Substitutions in a nanobody against a DUF6457 domain-containing protein

The target was a DUF6457 domain-containing protein from Actinomycetes.

Target sequence: MADHDGRNCSGDKAGKPPASEAEKMRIMHLWLEAVCHELNVDPDLLNDIAQPALGLISDVAHGPSRPGAPMTALALGLATQPGEGREEIASRITRLVQLARTWEAPTP

Starting nanobody, numbered sequentially rather than by an antibody scheme: QVQLVESVGGLVQPGDSLRLSCAASGPYDEILVMAWFRQVPGKEREFVSHIYALGSIKYADSVEGRFTISRDSAKRTVYLQMNTLAPEDTAAYYCAAVEEWRDNYRSPESYGSWGQGTLVTVSS

All structures and effects on binding here are a model's educated guesses, not measurements.

Round 1 combined Gly55Asp in CDR2 with Asp103His in CDR3. Gly55 had made a backbone hydrogen bond to target Glu33, while Asp103 only grazed target Asn47, Asp48 and Gln51. For this pair, predicted binding was far lower, and the starting design remained the reference. No reliable pose emerged. An aspartate beside target Glu33 may have been repelled, but neither substitution was tested alone.

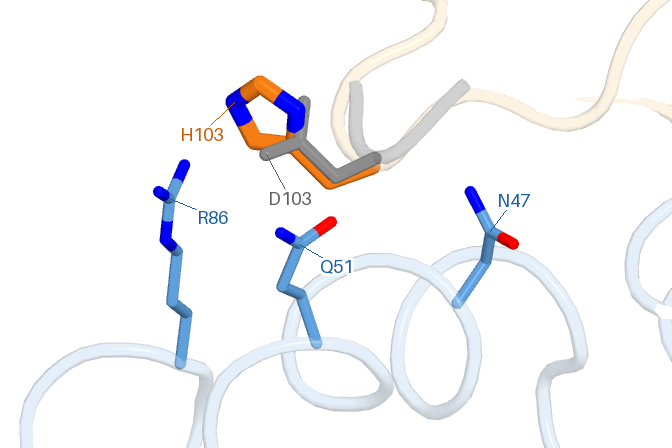
Asp103His overlaid on the reference pose near target Asn47, Gln51 and Arg86, with the old side chain gray, the new one orange and target residues blue. The close-ups each come from a single predicted structure, whose polar contacts are dashed; the text goes by what most predictions agree on, which may be fewer bonds.

Round 2 paired Glu30Arg in CDR1 with Asp103Tyr. Glu30 had a backbone hydrogen bond to target Arg26, and Asp103 had only its glancing contacts. The modelled interaction gained strength, making this variant the reference. Arg30 formed a salt bridge with target Glu23 and lay against target Arg26 despite their like charges, while Tyr103 rested on target Gln51. Either could explain the gain, which came even though binder Ser56 and Trp101 lost some contacts.

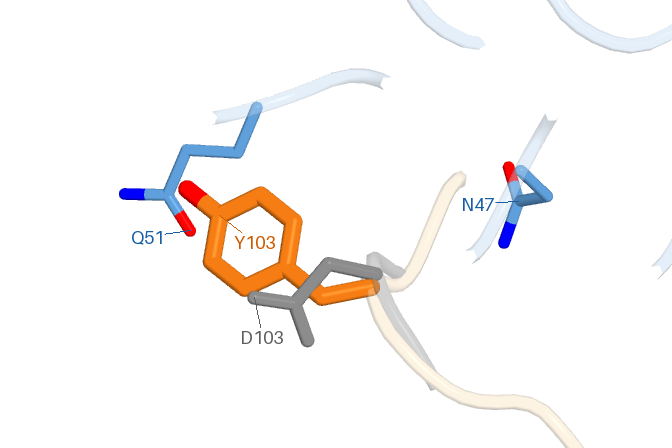
Asp103Tyr with target Asn47 and Gln51.

Round 3 brought Ser56Lys and Arg106Leu. Ser56 had hydrogen-bonded to target Glu33 and touched target Pro43, and Arg106 had salt bridges to target Asp44 and Asp48. Together they hurt predicted binding badly and were dropped. The variant could not be placed with confidence. Removing a positive charge from two aspartates was a plausible cause, though the longer lysine may also have fitted poorly.

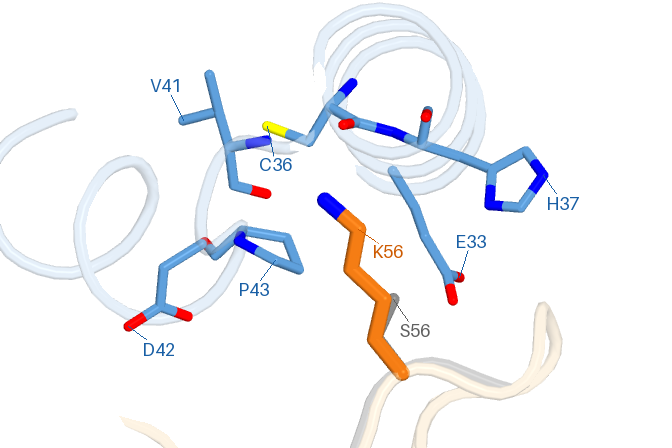
Ser56Lys overlaid on the reference pose near target Glu33, His37, Asp42 and Pro43.

Round 4 introduced Leu32Ile in CDR1 with Glu99Leu and Asn104Ser in CDR3. Leu32 had packed against target Arg26, His29 and Leu30. Glu99 just reached target Arg26, and Asn104 skimmed target Asn47 and Asp48. The set was predicted to be beneficial and became the reference. All three new residues made much the same contacts as the old ones, leaving the gain unexplained.

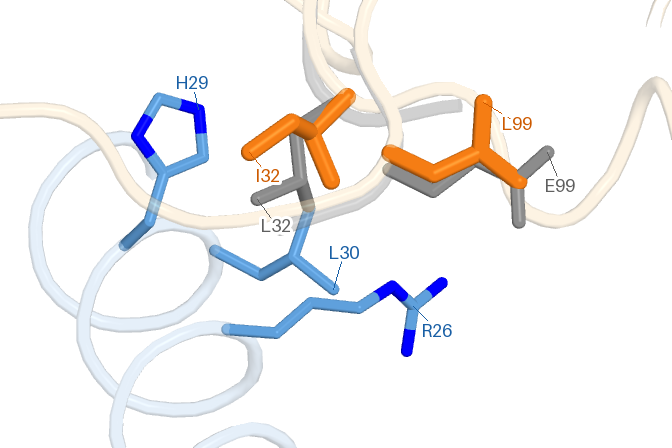
Leu32Ile and Glu99Leu with target Arg26, His29 and Leu30.

Round 5 tried Arg30Glu, Leu54Lys and Tyr103Asp. Arg30 had engaged target Glu23 and Arg26, Leu54 in CDR2 lay on target Glu33 and Ala34, and Tyr103 contacted target Asn47 and Gln51. Computed binding was much weaker, so the reference stood. There was no trustworthy pose to inspect. Reversing one charge and adding two where uncharged side chains had packed may have been too much together.

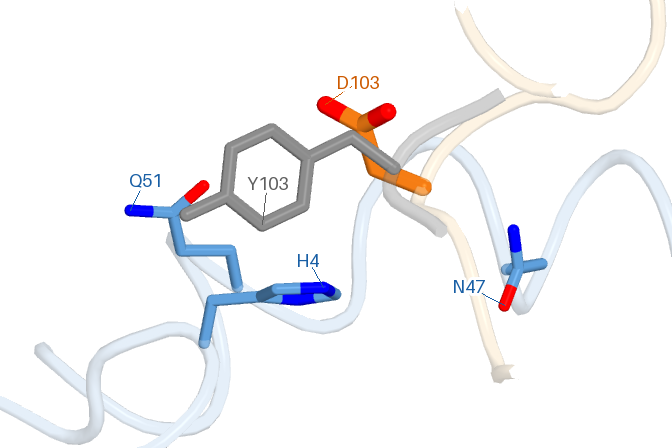
Tyr103Asp overlaid on the reference pose near target His4, Asn47 and Gln51.

Round 6 tested Leu54Met alone, where leucine had packed against helical target residues Glu33 and Ala34 and made a backbone hydrogen bond to the glutamate. Predicted binding was about steady, and the reference kept leucine. Methionine reproduced those contacts, suggesting that another hydrophobic side chain of similar size could do the job.

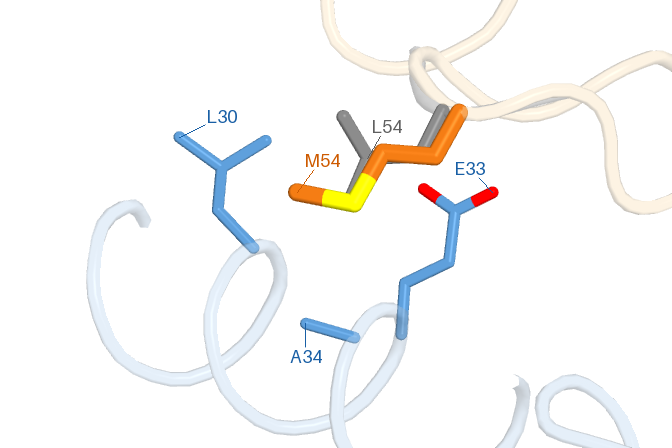
Leu54Met with target Leu30, Glu33 and Ala34.

Round 7 was His50Ala in CDR2, replacing a histidine that hydrogen-bonded to target Asp44. The modelled interaction lost a great deal of strength against the reference, so histidine stayed. No dependable pose was found. Alanine cannot make that side-chain bond, and losing the ring may also have left neighbouring binder residues unsupported.

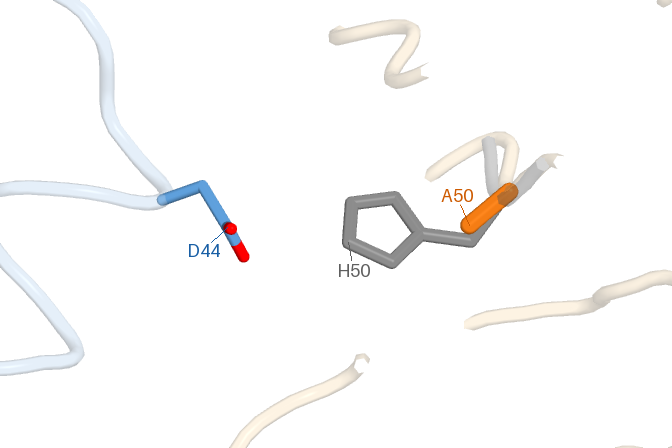
His50Ala overlaid on the reference pose near target Asp44.

Round 8 concerned His50Arg and Tyr105Val. His50 had its bond to target Asp44, while Tyr105 in CDR3 hydrogen-bonded to target His29 and packed against it and target Asn47. The pair severely hurt predicted binding and was discarded. In a shifted pose, Arg50 formed salt bridges with target Asp42 and Asp44, Val105 touched target Asp44, and binder Arg30 lost its bridge to target Glu23. The new bridges apparently could not offset the missing tyrosine, or the bulkier arginine itself displaced the binder.

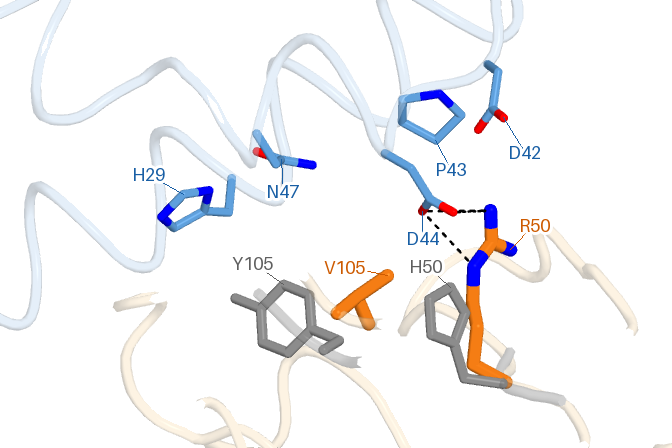
Tyr105Val and His50Arg with target His29, Asp42, Pro43, Asp44 and Asn47.

Round 9 made Ile57Thr at a CDR2 position with no consistent target contact. Applied to this binder, it was predicted to be beneficial and joined the reference. Thr57 did not engage the target either, but binder Leu54 moved its packing from target Ala34 to His37. Binder Gly55 lost its bond to target Glu33, and binder Ile32 its packing against target Arg26. The effect was probably indirect, perhaps through how CDR2 settled.

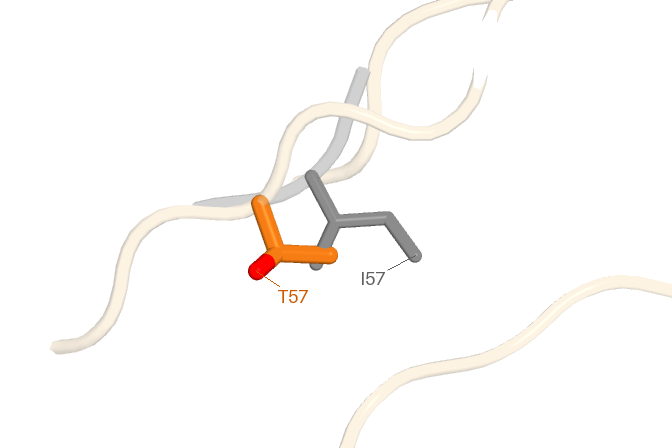
Ile57Thr, with no target residue near enough to draw.

Round 10 tried Met34Thr in CDR1, where methionine had no persistent target contact. Computed binding was weaker, and the reference was unchanged. Threonine also stayed off the target, while the contacts lost in round 9 returned. This position usually faces a nanobody's core, so a smaller, polar residue may have supported the loops less well.

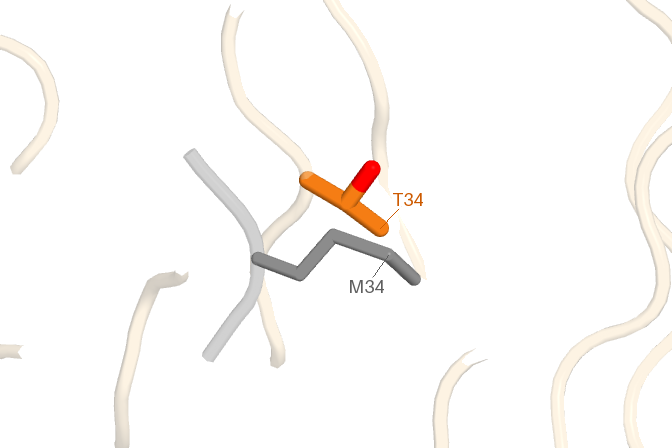
Met34Thr, with no target residue near enough to draw.

Round 11 combined Arg30Glu, Tyr103Phe and Ser107Leu. Arg30 had bridged to target Glu23, Tyr103 had contacted target Asn47 and Gln51, and Ser107 in CDR3 had no regular partner. For this trio, predicted binding was roughly level, and the reference held. The bridge vanished, but Phe103 kept the tyrosine's contacts and added target Ala14, Gly15 and Lys16. Leu107 met target Asn8 and Asp12 through Ala14, and binder Arg106 bridged to target Asp12. These N-terminal contacts may have offset the loss, or neither mattered much.

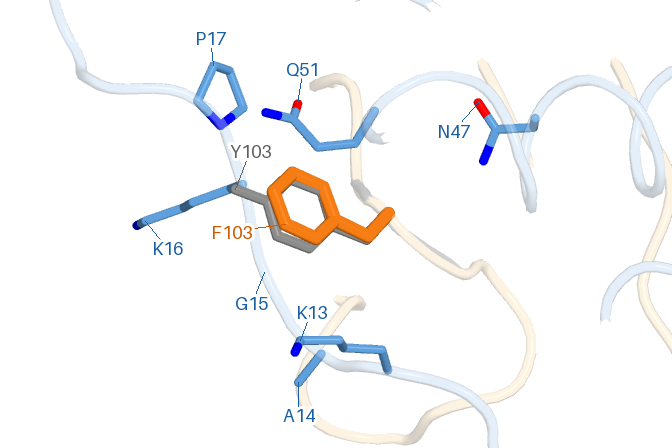
Tyr103Phe, with the old binder overlaid on the new pose, near target Lys13 through Pro17, Asn47 and Gln51.

Round 12 changed CDR3 with Glu100Leu, Tyr103Ala and Arg106Trp. Glu100 had brushed target Ala22, Tyr103 had rested on target Gln51, and Arg106 had paired with target Asp44 and Asp48. The predicted interaction lost much of its strength, and none was kept. No convincing pose resulted. As in round 3, losing Arg106 was a likely contributor, though again it was not isolated.

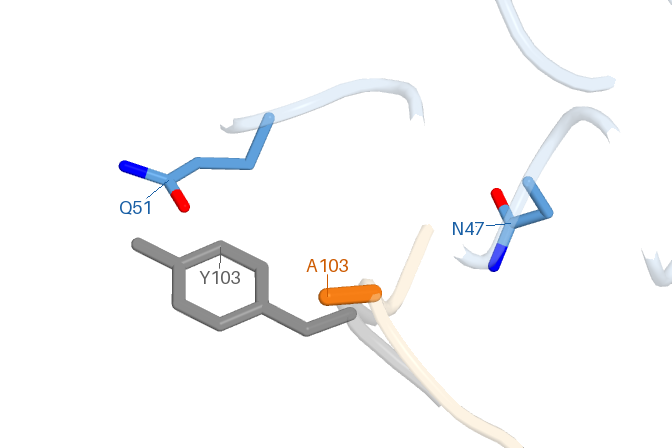
Tyr103Ala overlaid on the reference pose near target Asn47 and Gln51.

Round 13 took up Ile32Leu with Met34Thr. Ile32 had packed against target His29 and Leu30, while Met34 had no stable contact. The pair hurt predicted binding and was set aside. Leu32 additionally reached target Arg26, and binder Leu54 slipped from target His37 back to Ala34. Given round 10, Thr34 was the likelier cause.

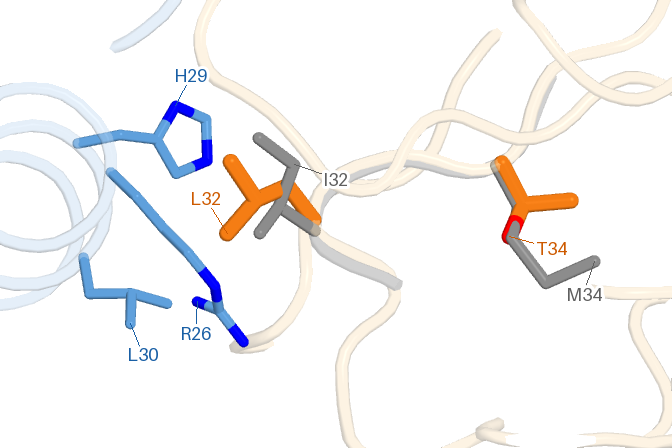
Ile32Leu and Met34Thr, with the old binder overlaid on the new pose, near target Arg26, His29 and Leu30.

Round 14 tested Ser107Lys, replacing a serine without a lasting target contact. It was predicted to be detrimental, so serine stayed. Lysine found no partner, and binder Leu54 again traded target His37 for Ala34. That shift also accompanied the declines in rounds 10 and 13, but the contacts did not explain how lysine would cause it.

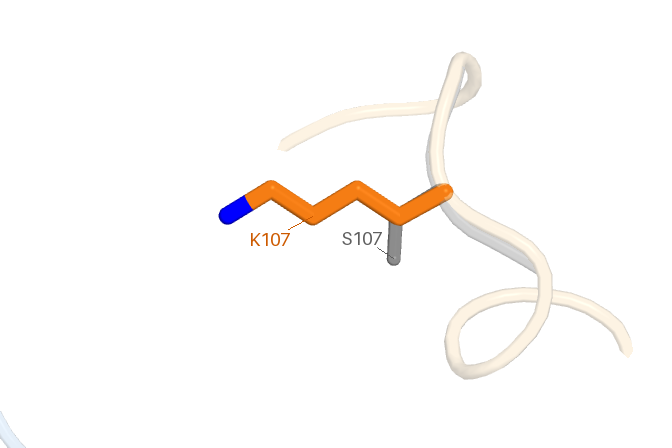
Ser107Lys, with the old binder overlaid on the new pose and no target residue near enough to draw.

Round 15 isolated Ile32Leu, at the position lying against target His29 and Leu30. Computed binding was essentially unaltered, and the reference kept isoleucine. Leucine added packing against target Arg26, while binder Arg30 lost its bridge to target Glu23. This pointed further to Thr34 in round 13 and suggested that the bridge was dispensable.

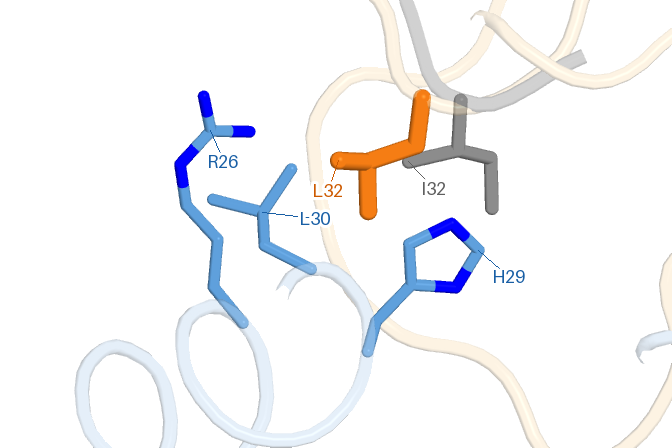
Ile32Leu with target Arg26, His29 and Leu30.

Round 16 combined Arg30Asn, Val33Leu and Ser104Glu. Arg30 had contacted target Glu23 and Arg26, Val33 in CDR1 had grazed target His29, and Ser104 lay at the edge of target Asn47 and Asp48. For this set, predicted binding was far lower, and the reference stood. The pose was too uncertain to read. Glu104 may have been repelled by target Asp48, or Leu33 may have crowded the loops.

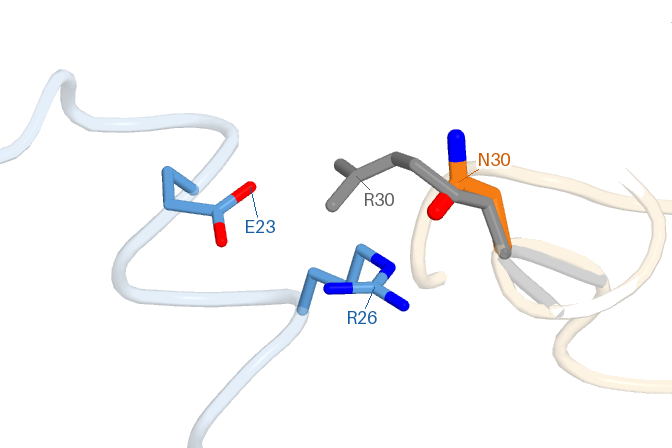
Arg30Asn overlaid on the reference pose near target Glu23 and Arg26.

The best design came from round 9 and carried Glu30Arg, Leu32Ile, Ile57Thr, Glu99Leu, Asp103Tyr and Asn104Ser. It was predicted to bind far better than the start, with a confidently modelled interface.

Final sequence: QVQLVESVGGLVQPGDSLRLSCAASGPYDRIIVMAWFRQVPGKEREFVSHIYALGSTKYADSVEGRFTISRDSAKRTVYLQMNTLAPEDTAAYYCAAVLEWRYSYRSPESYGSWGQGTLVTVSS

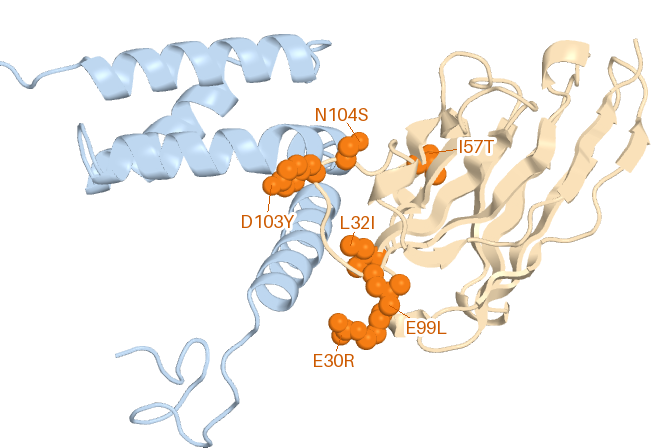
The whole final complex, with the target pale blue, the binder pale orange and side chains that differ from the start as orange spheres.

Overall, the predictions favored hydrogen-bonding and positive side chains facing the target's acidic Asp42, Asp44 and Asp48, supplied by binder His50, Lys58 and Arg106. Of these, only His50 was tested alone. They also favored aromatics against the target's helices, with binder Tyr105 on target His29 and Asn47, and tyrosine or perhaps phenylalanine at binder position 103 on target Gln51. Binder Tyr52, on target His29, Glu33, Pro43 and Asp44, and binder Trp101, on target Met25 and Met28, also carried the interface but were never varied.

Elsewhere on the binder, the predictions accepted isoleucine or leucine at 32 and leucine or methionine at 54, and preferred Thr57 and Met34 away from the contact surface. They disfavored His50Ala, Met34Thr and Ser107Lys individually, along with every combination that removed Tyr105 or Arg106 or introduced an acid at 55, 103 or 104. Extra contacts, even salt bridges, did not guarantee better predicted binding.